The starting design is a nanobody set against a Leptospira acyl-CoA thioester hydrolase of the YbgC/YbaW family, possibly just one domain of it. All structures and binding effects here are computed, and none is measured.

Target: MPSDESEFFYILRVRYSEIDAQAVVFNAHYLTYFDTALNEYMRYLKYDYMGELEKNGLDFVVTRALIEYKSPARFDEELKIYVKAGEIKPASIQWNIQVRKLTDNSLVCTGELTWAFLQLESRKPAKLPEVFKNLSSKSRS

Starting nanobody: EVQLVESGGGLVQAGGSLRLSCVASGIDVGRDIMAWYRQPPGNERDWVATIYKSSIYYADSVKGRFTVSRDNAKNTLYLQMNSLEPEDTATYYCWDDRTDIWGQGTLVTVSS

The two are predicted to dock like this:
Amino acid sequence: MPSDESEFFYILRVRYSEIDAQAVVFNAHYLTYFDTALNEYMRYLKYDYMGELEKNGLDFVVTRALIEYKSPARFDEELKIYVKAGEIKPASIQWNIQVRKLTDNSLVCTGELTWAFLQLESRKPAKLPEVFKNLSSKSRS
Amino acid sequence: EVQLVESGGGLVQAGGSLRLSCVASGIDVGRDIMAWYRQPPGNERDWVATIYKSSIYYADSVKGRFTVSRDNAKNTLYLQMNSLEPEDTATYYCWDDRTDIWGQGTLVTVSS
């Protein structure tokens, strides 16, 4: 079985402030974890968001987020946050995300997050940057 | 499959109003970024408006005269066009980025 050797993941450690009254990560913090991992993935891909915004007026918004919670994470656990391109469209990209515990690779949650690209001033739909389009050749769906 | 069906076009006198509808199937109108475009006779499609979530943005040429809205229960996007001018004559299309799908369009003709 071929594996996806281009899989990107980011590791973070659960902080005390992220724990709810049941001693597990409060569900909303997973969106922050997704955002953190995606920011690191953009850095890995050499996508300069601020430069594109300033030079080309190219912005994006999150239009959709879906999270499915599988098992809890607790204080001080390390999490691998896998990020992979899913459906790619002319002006948008869906990110497929898995959160797994570093220690035993058990699945904590999955996510889908959609970025839609827009012109900063007009908010006219804008073409997906080429760097993101190229991910489809690696991510065979 | 995904389909977008525009309707509500017709012939109208300058200064008049029309309401266009875009009925979607196979997608959720409230979920994706959507837009209205128009194609004047013999010209390229021009952007008219973008809607995503609760935000709506308009081209300068239509701002203040056109209004976009959604009815999620009917899975329908609307374009209310007021104070129509002959320059608004075009085939109007709704657009969805999910599959790069265009409707068939609905013709609006504004006579002087």

Numbering is sequential along each chain and follows no antibody scheme. The nanobody's CDR3 lies against target residues K89 through S92, its CDR2 and framework W47 meet the target loop from S122 to P125, and its CDR1 reaches target R64, K89 and L118. Each round edits the best nanobody so far, called the baseline.

Problem: What does D97F do in CDR3? D97 rests against target K89, P90 and A91, hydrogen bonding to the A91 and S92 backbone and the S92 side chain.

Solution: It is expected to hurt greatly. The model finds no reliable placement, perhaps because a bulky ring fits poorly and cannot make the hydrogen bonds this pose uses.

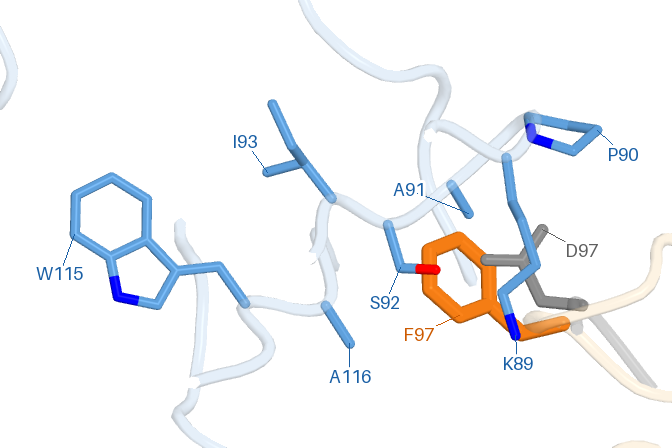
D97F overlaid on the earlier pose near target K89 through S92, with the old side chain gray, the new one orange and the target blue. Throughout, dashed lines are the polar contacts of just the one model drawn; the text goes by what most predictions agree on, which may be fewer bonds.

Problem: W95, in CDR3, lies against target A91 and P125. How does W95K fare?

Solution: It ranks worse, and its pose is uncertain. A flexible, charged lysine probably cannot replace a broad ring against these nonpolar residues.

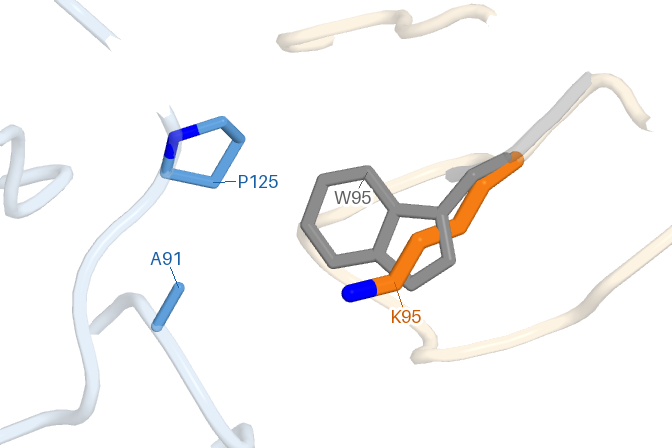
W95K overlaid on the earlier pose, with target A91 and P125.

Problem: What about T50I, Y57K and D97S together? In CDR2, T50 hydrogen bonds to the target R123 backbone and touches P125, while Y57 leans on R123. D97 bonds to target A91 and S92.

Solution: This variant is far less likely to bind, by the model. No dependable pose emerges, and the blame cannot be assigned to one edit.

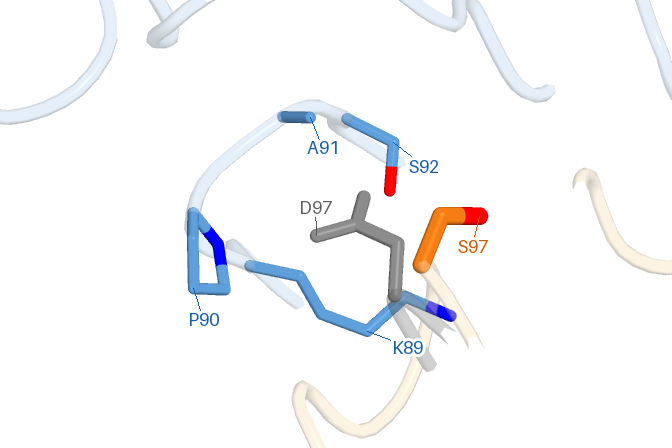
D97S overlaid on the earlier pose, with target K89 through S92.

Problem: D32, in CDR1, forms a salt bridge with target K89, Y57 meets target R123, and D97 bonds to target A91 and S92. What follows from D32N, Y57R and D97R?

Solution: The set is predicted to be very harmful, leaving the placement unresolved. Together the edits make the binder more positive near target K89 and R123, so repulsion is plausible.

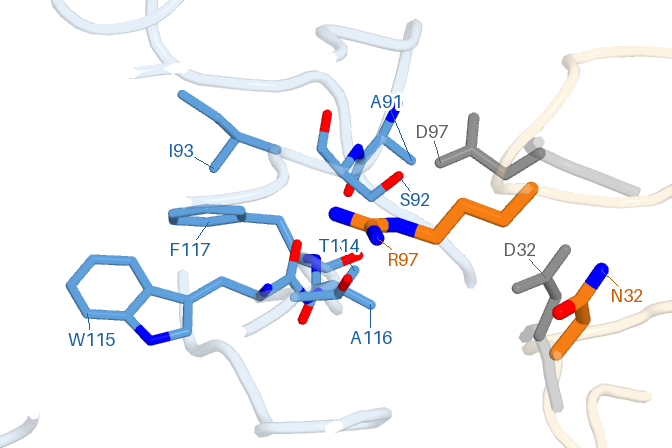
D97R and D32N overlaid on the earlier pose, with target A91, S92 and T114.

Problem: R98, in CDR3, rests against target K89. Does R98K matter?

Solution: It is predicted to be harmless but no improvement, so the baseline stands. K98 forms a salt bridge with target E87 and binder K53 reaches target T63, while binder Y52 loses its hydrogen bond to target R123. These changes may offset one another.

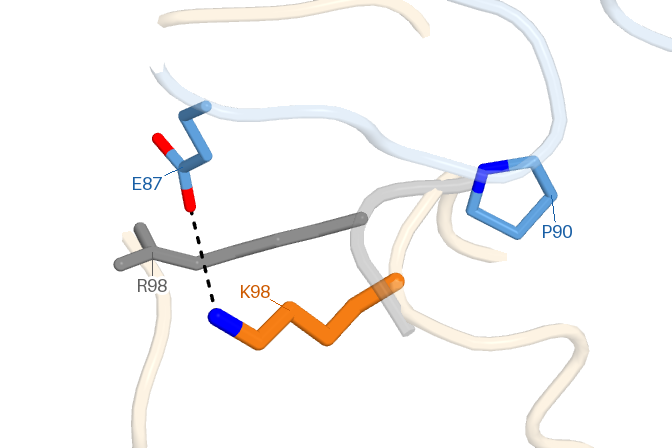
R98K, with the old binder overlaid on the new pose near target E87 and P90.

Problem: How do R31E, Y57N and R98W fare? R31, in CDR1, touches the like-charged target R64, while Y57 and R98 meet target R123 and K89, respectively.

Solution: They rank far worse, with no trustworthy pose. Opposite charges at binder 31 and target R64 look attractive, but any such benefit cannot be separated from the other edits.

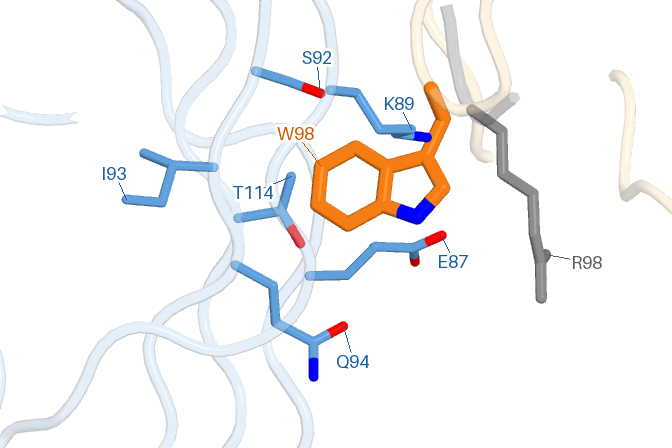
R98W overlaid on the earlier pose, with target E87, K89 and S92.

Problem: Y52, in CDR2, lies against target V61 and L118 and hydrogen bonds to R123. What does Y52V do?

Solution: It is expected to help and joins the baseline. V52 only grazes target V61, T63 and L118. Binder K53 gains contact with target T63, and binder D97 leaves target P90. A smaller side chain may let the loop settle, though the contacts do not clearly explain the gain.

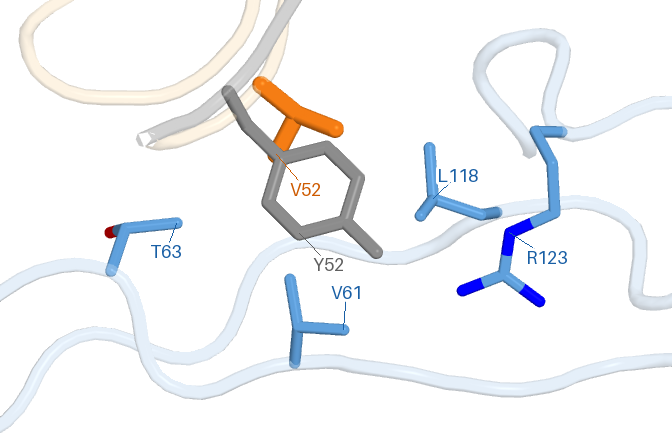
Y52V with target V61, T63, L118 and R123.

Problem: D32 pairs with target K89. What happens with D32H alone?

Solution: Binding becomes much less likely, by the model, and no pose is well supported. Histidine is mostly neutral, so the likely cost is a salt bridge on which this arrangement depends.

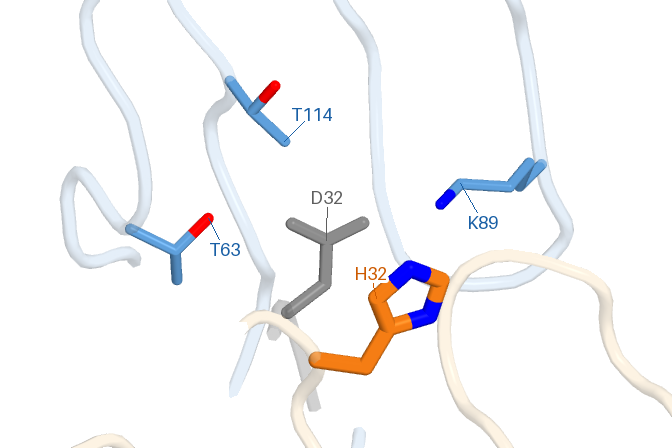
D32H overlaid on the earlier pose, with target T63, K89 and T114.

Problem: R31 sits against target R64, positive beside positive. What does R31T change?

Solution: The ranking hardly moves, and the edit is not kept. T31 just brushes target T63. The like-charge pairing apparently costs little, or its contact offsets the repulsion.

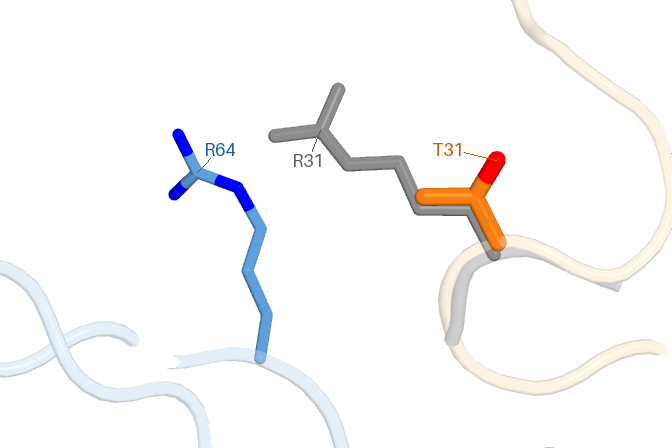
R31T with target R64.

Problem: What do D97I, R98P and T99H do to CDR3? D97 hydrogen bonds to target A91 and S92. In this baseline, R98 forms a salt bridge with target E87 and lies against the like-charged K89. T99 has no lasting contact.

Solution: The trio is predicted to be helpful and is carried forward. The pose shifts: I97 meets target P125, P98 touches target T63 and makes a backbone hydrogen bond to S92, and H99 skims target K89. Binder I33 gains target T63, and binder D100 gains target K89. The D32 salt bridge disappears, and binder I33 and A35 leave target P125. Proline may stiffen the loop in a shape that favors nonpolar contact, but no single edit can take the credit.

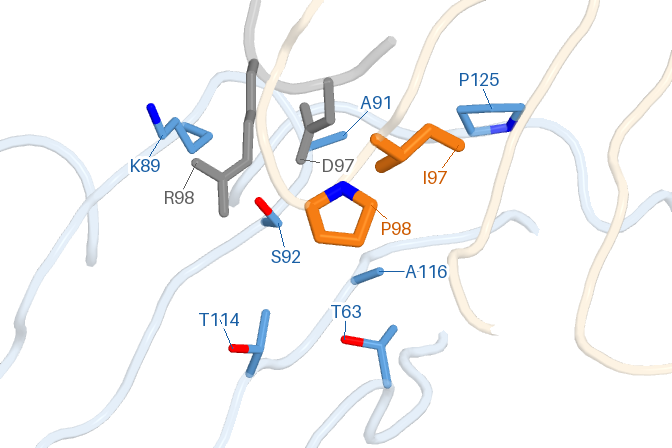
D97I and R98P with target T63, K89, A91, S92 and P125.

Problem: D100, in CDR3, now rests against target K89 and P90. How does D100T fare?

Solution: It ranks far worse, and the model cannot place it with confidence. A negative charge near target K89 may matter, although no salt bridge is seen there.

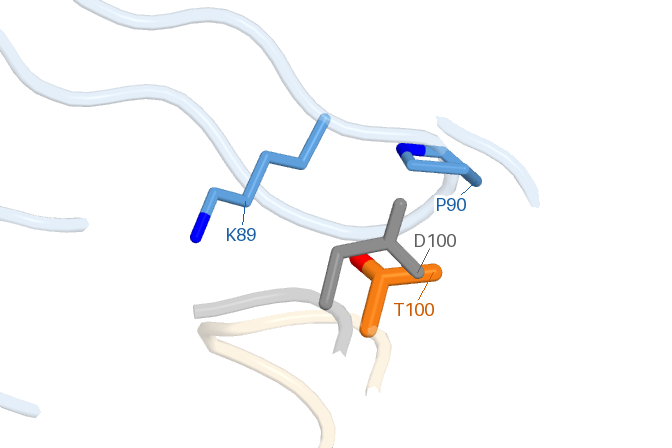
D100T with target K89 and P90.

Problem: T50 touches target R123 and hydrogen bonds to its backbone. What does T50I do alone?

Solution: It is expected to hurt badly, with the pose left in doubt. Isoleucine keeps the branched shape but is larger and lacks the hydroxyl, which probably supplies that bond.

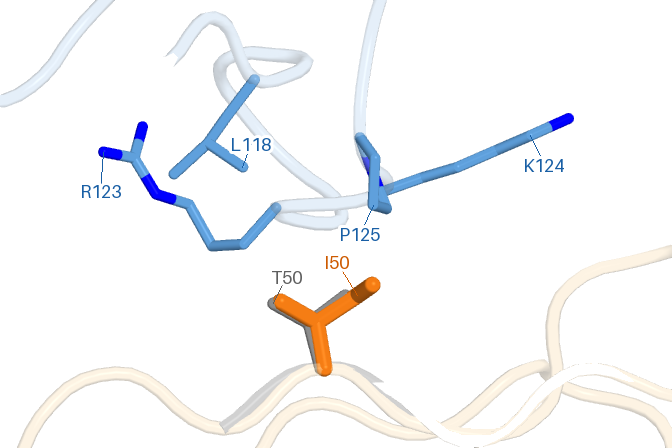
T50I overlaid on the earlier pose, with target L118 and R123 through P125.

Problem: S55, in CDR2, makes no steady contact with the target. Does S55K matter?

Solution: It is predicted to be about neutral, and the baseline keeps serine. K55 also stays clear of the target, which likely explains the indifference.

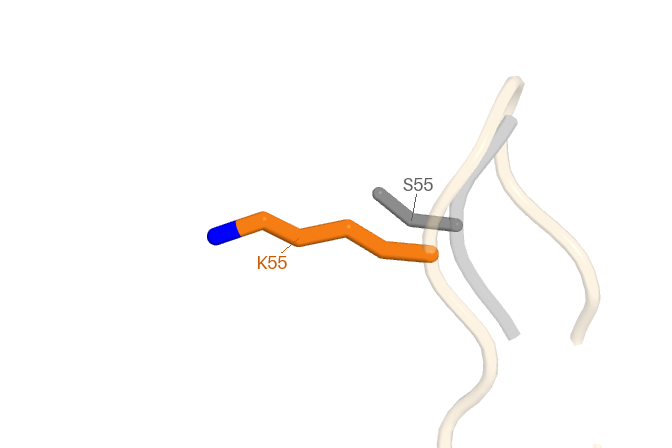
S55K, with no target residue close enough to draw.

Problem: Y57 lies against target R123. What comes of Y57L?

Solution: The variant is much less likely to bind, by the model, and has no convincing placement. An aromatic face can stack against arginine in a way leucine cannot. That reading also fits the earlier sets with lysine, arginine or asparagine here.

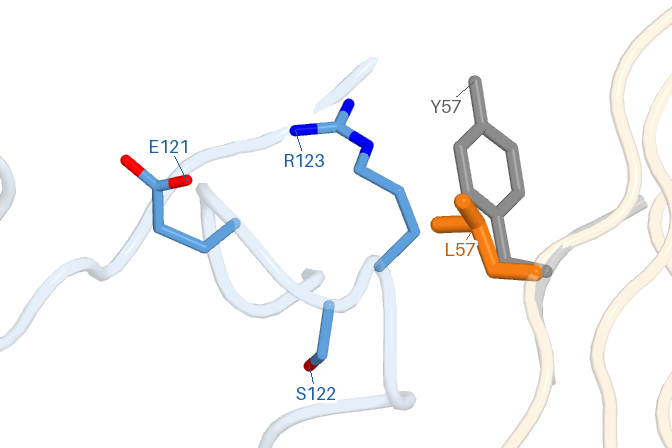
Y57L overlaid on the earlier pose, with target E121, S122 and R123.

Problem: I33, in CDR1, now touches target V61 and T63. What does I33V do?

Solution: It ranks better and enters the baseline. V33 keeps target T63 and gives up V61. The shorter side chain may sit more easily against the strand, but the contacts alone do not show why.

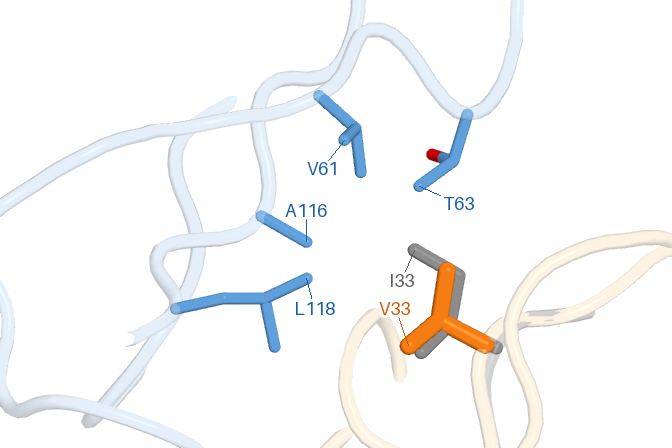
I33V with target V61, T63, A116 and L118.

Problem: What if V33I, V52Y and I97D restore the starting residues? V33 touches target T63, V52 grazes target L118, and I97 meets target A91 and P125.

Solution: The variant ranks about level and is not kept. Its pose, however, is different: I33 meets target F9, K80 and L102, and Y52 meets target F9, I11 and L102. D97 forms a salt bridge with target K80 and a hydrogen bond with Y82. The tie therefore says little about these residues at the baseline's site.

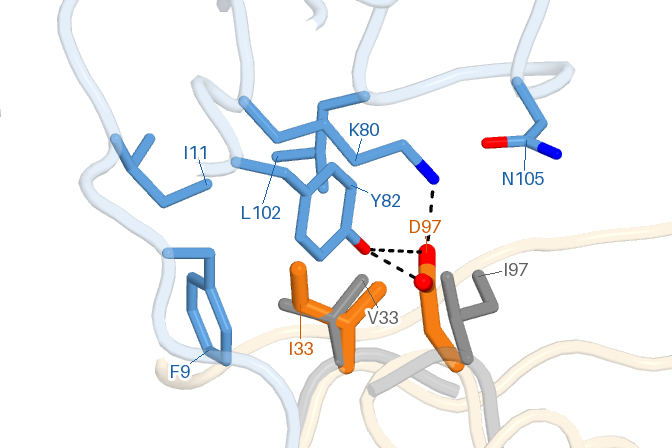
I97D and V33I, with the old binder overlaid on the new pose near target F9, K80, Y82 and L102.

Problem: T50 hydrogen bonds to the target R123 backbone. How does T50Y fare?

Solution: It is predicted to be very harmful, and no firm pose is found. Tyrosine has a hydroxyl but holds it much farther out. Taken with T50I, this suggests the site needs a small polar side chain.

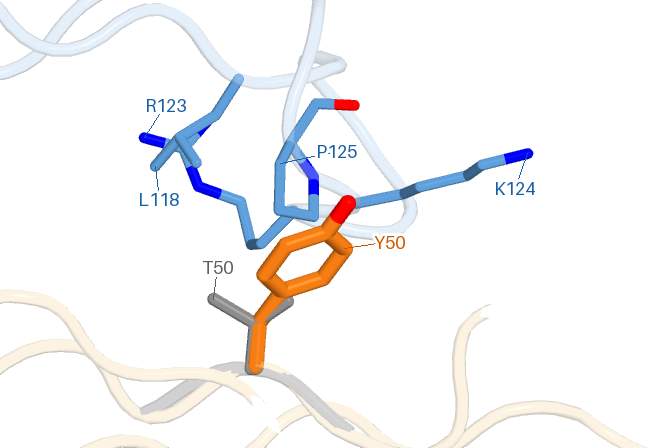
T50Y overlaid on the earlier pose, with target L118 and R123 through P125.

The best design carries I33V, Y52V, D97I, R98P and T99H. It ranks far better than the start, with moderate confidence in its predicted interface.

Final nanobody: EVQLVESGGGLVQAGGSLRLSCVASGIDVGRDVMAWYRQPPGNERDWVATIVKSSIYYADSVKGRFTVSRDNAKNTLYLQMNSLEPEDTATYYCWDIPHDIWGQGTLVTVSS

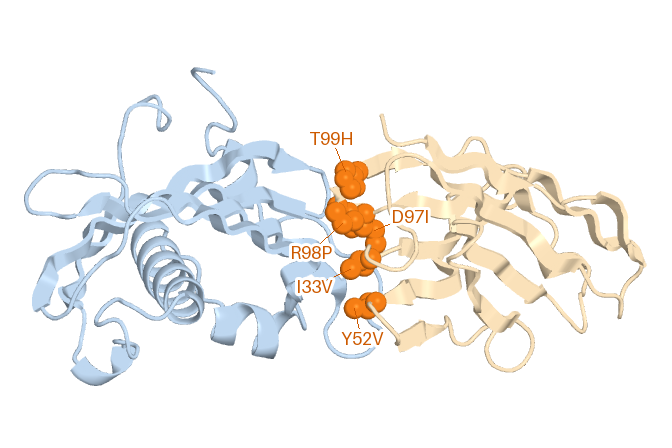
The final complex, with the target pale blue, the binder pale orange and the changed side chains as orange spheres.

The predictions favor a binder that grips two target loops. At target S122 through P125, they favor a small hydrogen-bonding T50 and an aromatic Y57 against R123, alongside the untested framework residues Y37 and W47. They favor nonpolar W95 and I97 over target A91 and P125, P98 bonding through its backbone to target S92, and acidic D100 beside target K89. The support for I97 and P98 comes only as a set with H99. Near the target strand carrying V61 and T63, small valines at binder 33 and 52 are preferred, while the edits to binder 31 and 55 alone make little difference.

The predictions argue against bulk at binder 50, losing the rings at 57 or 95, and removing the acid that lies near target K89. They also disfavor phenylalanine at binder 97 in the starting loop, so nonpolar character there appears to pay only with a suitable size and loop shape.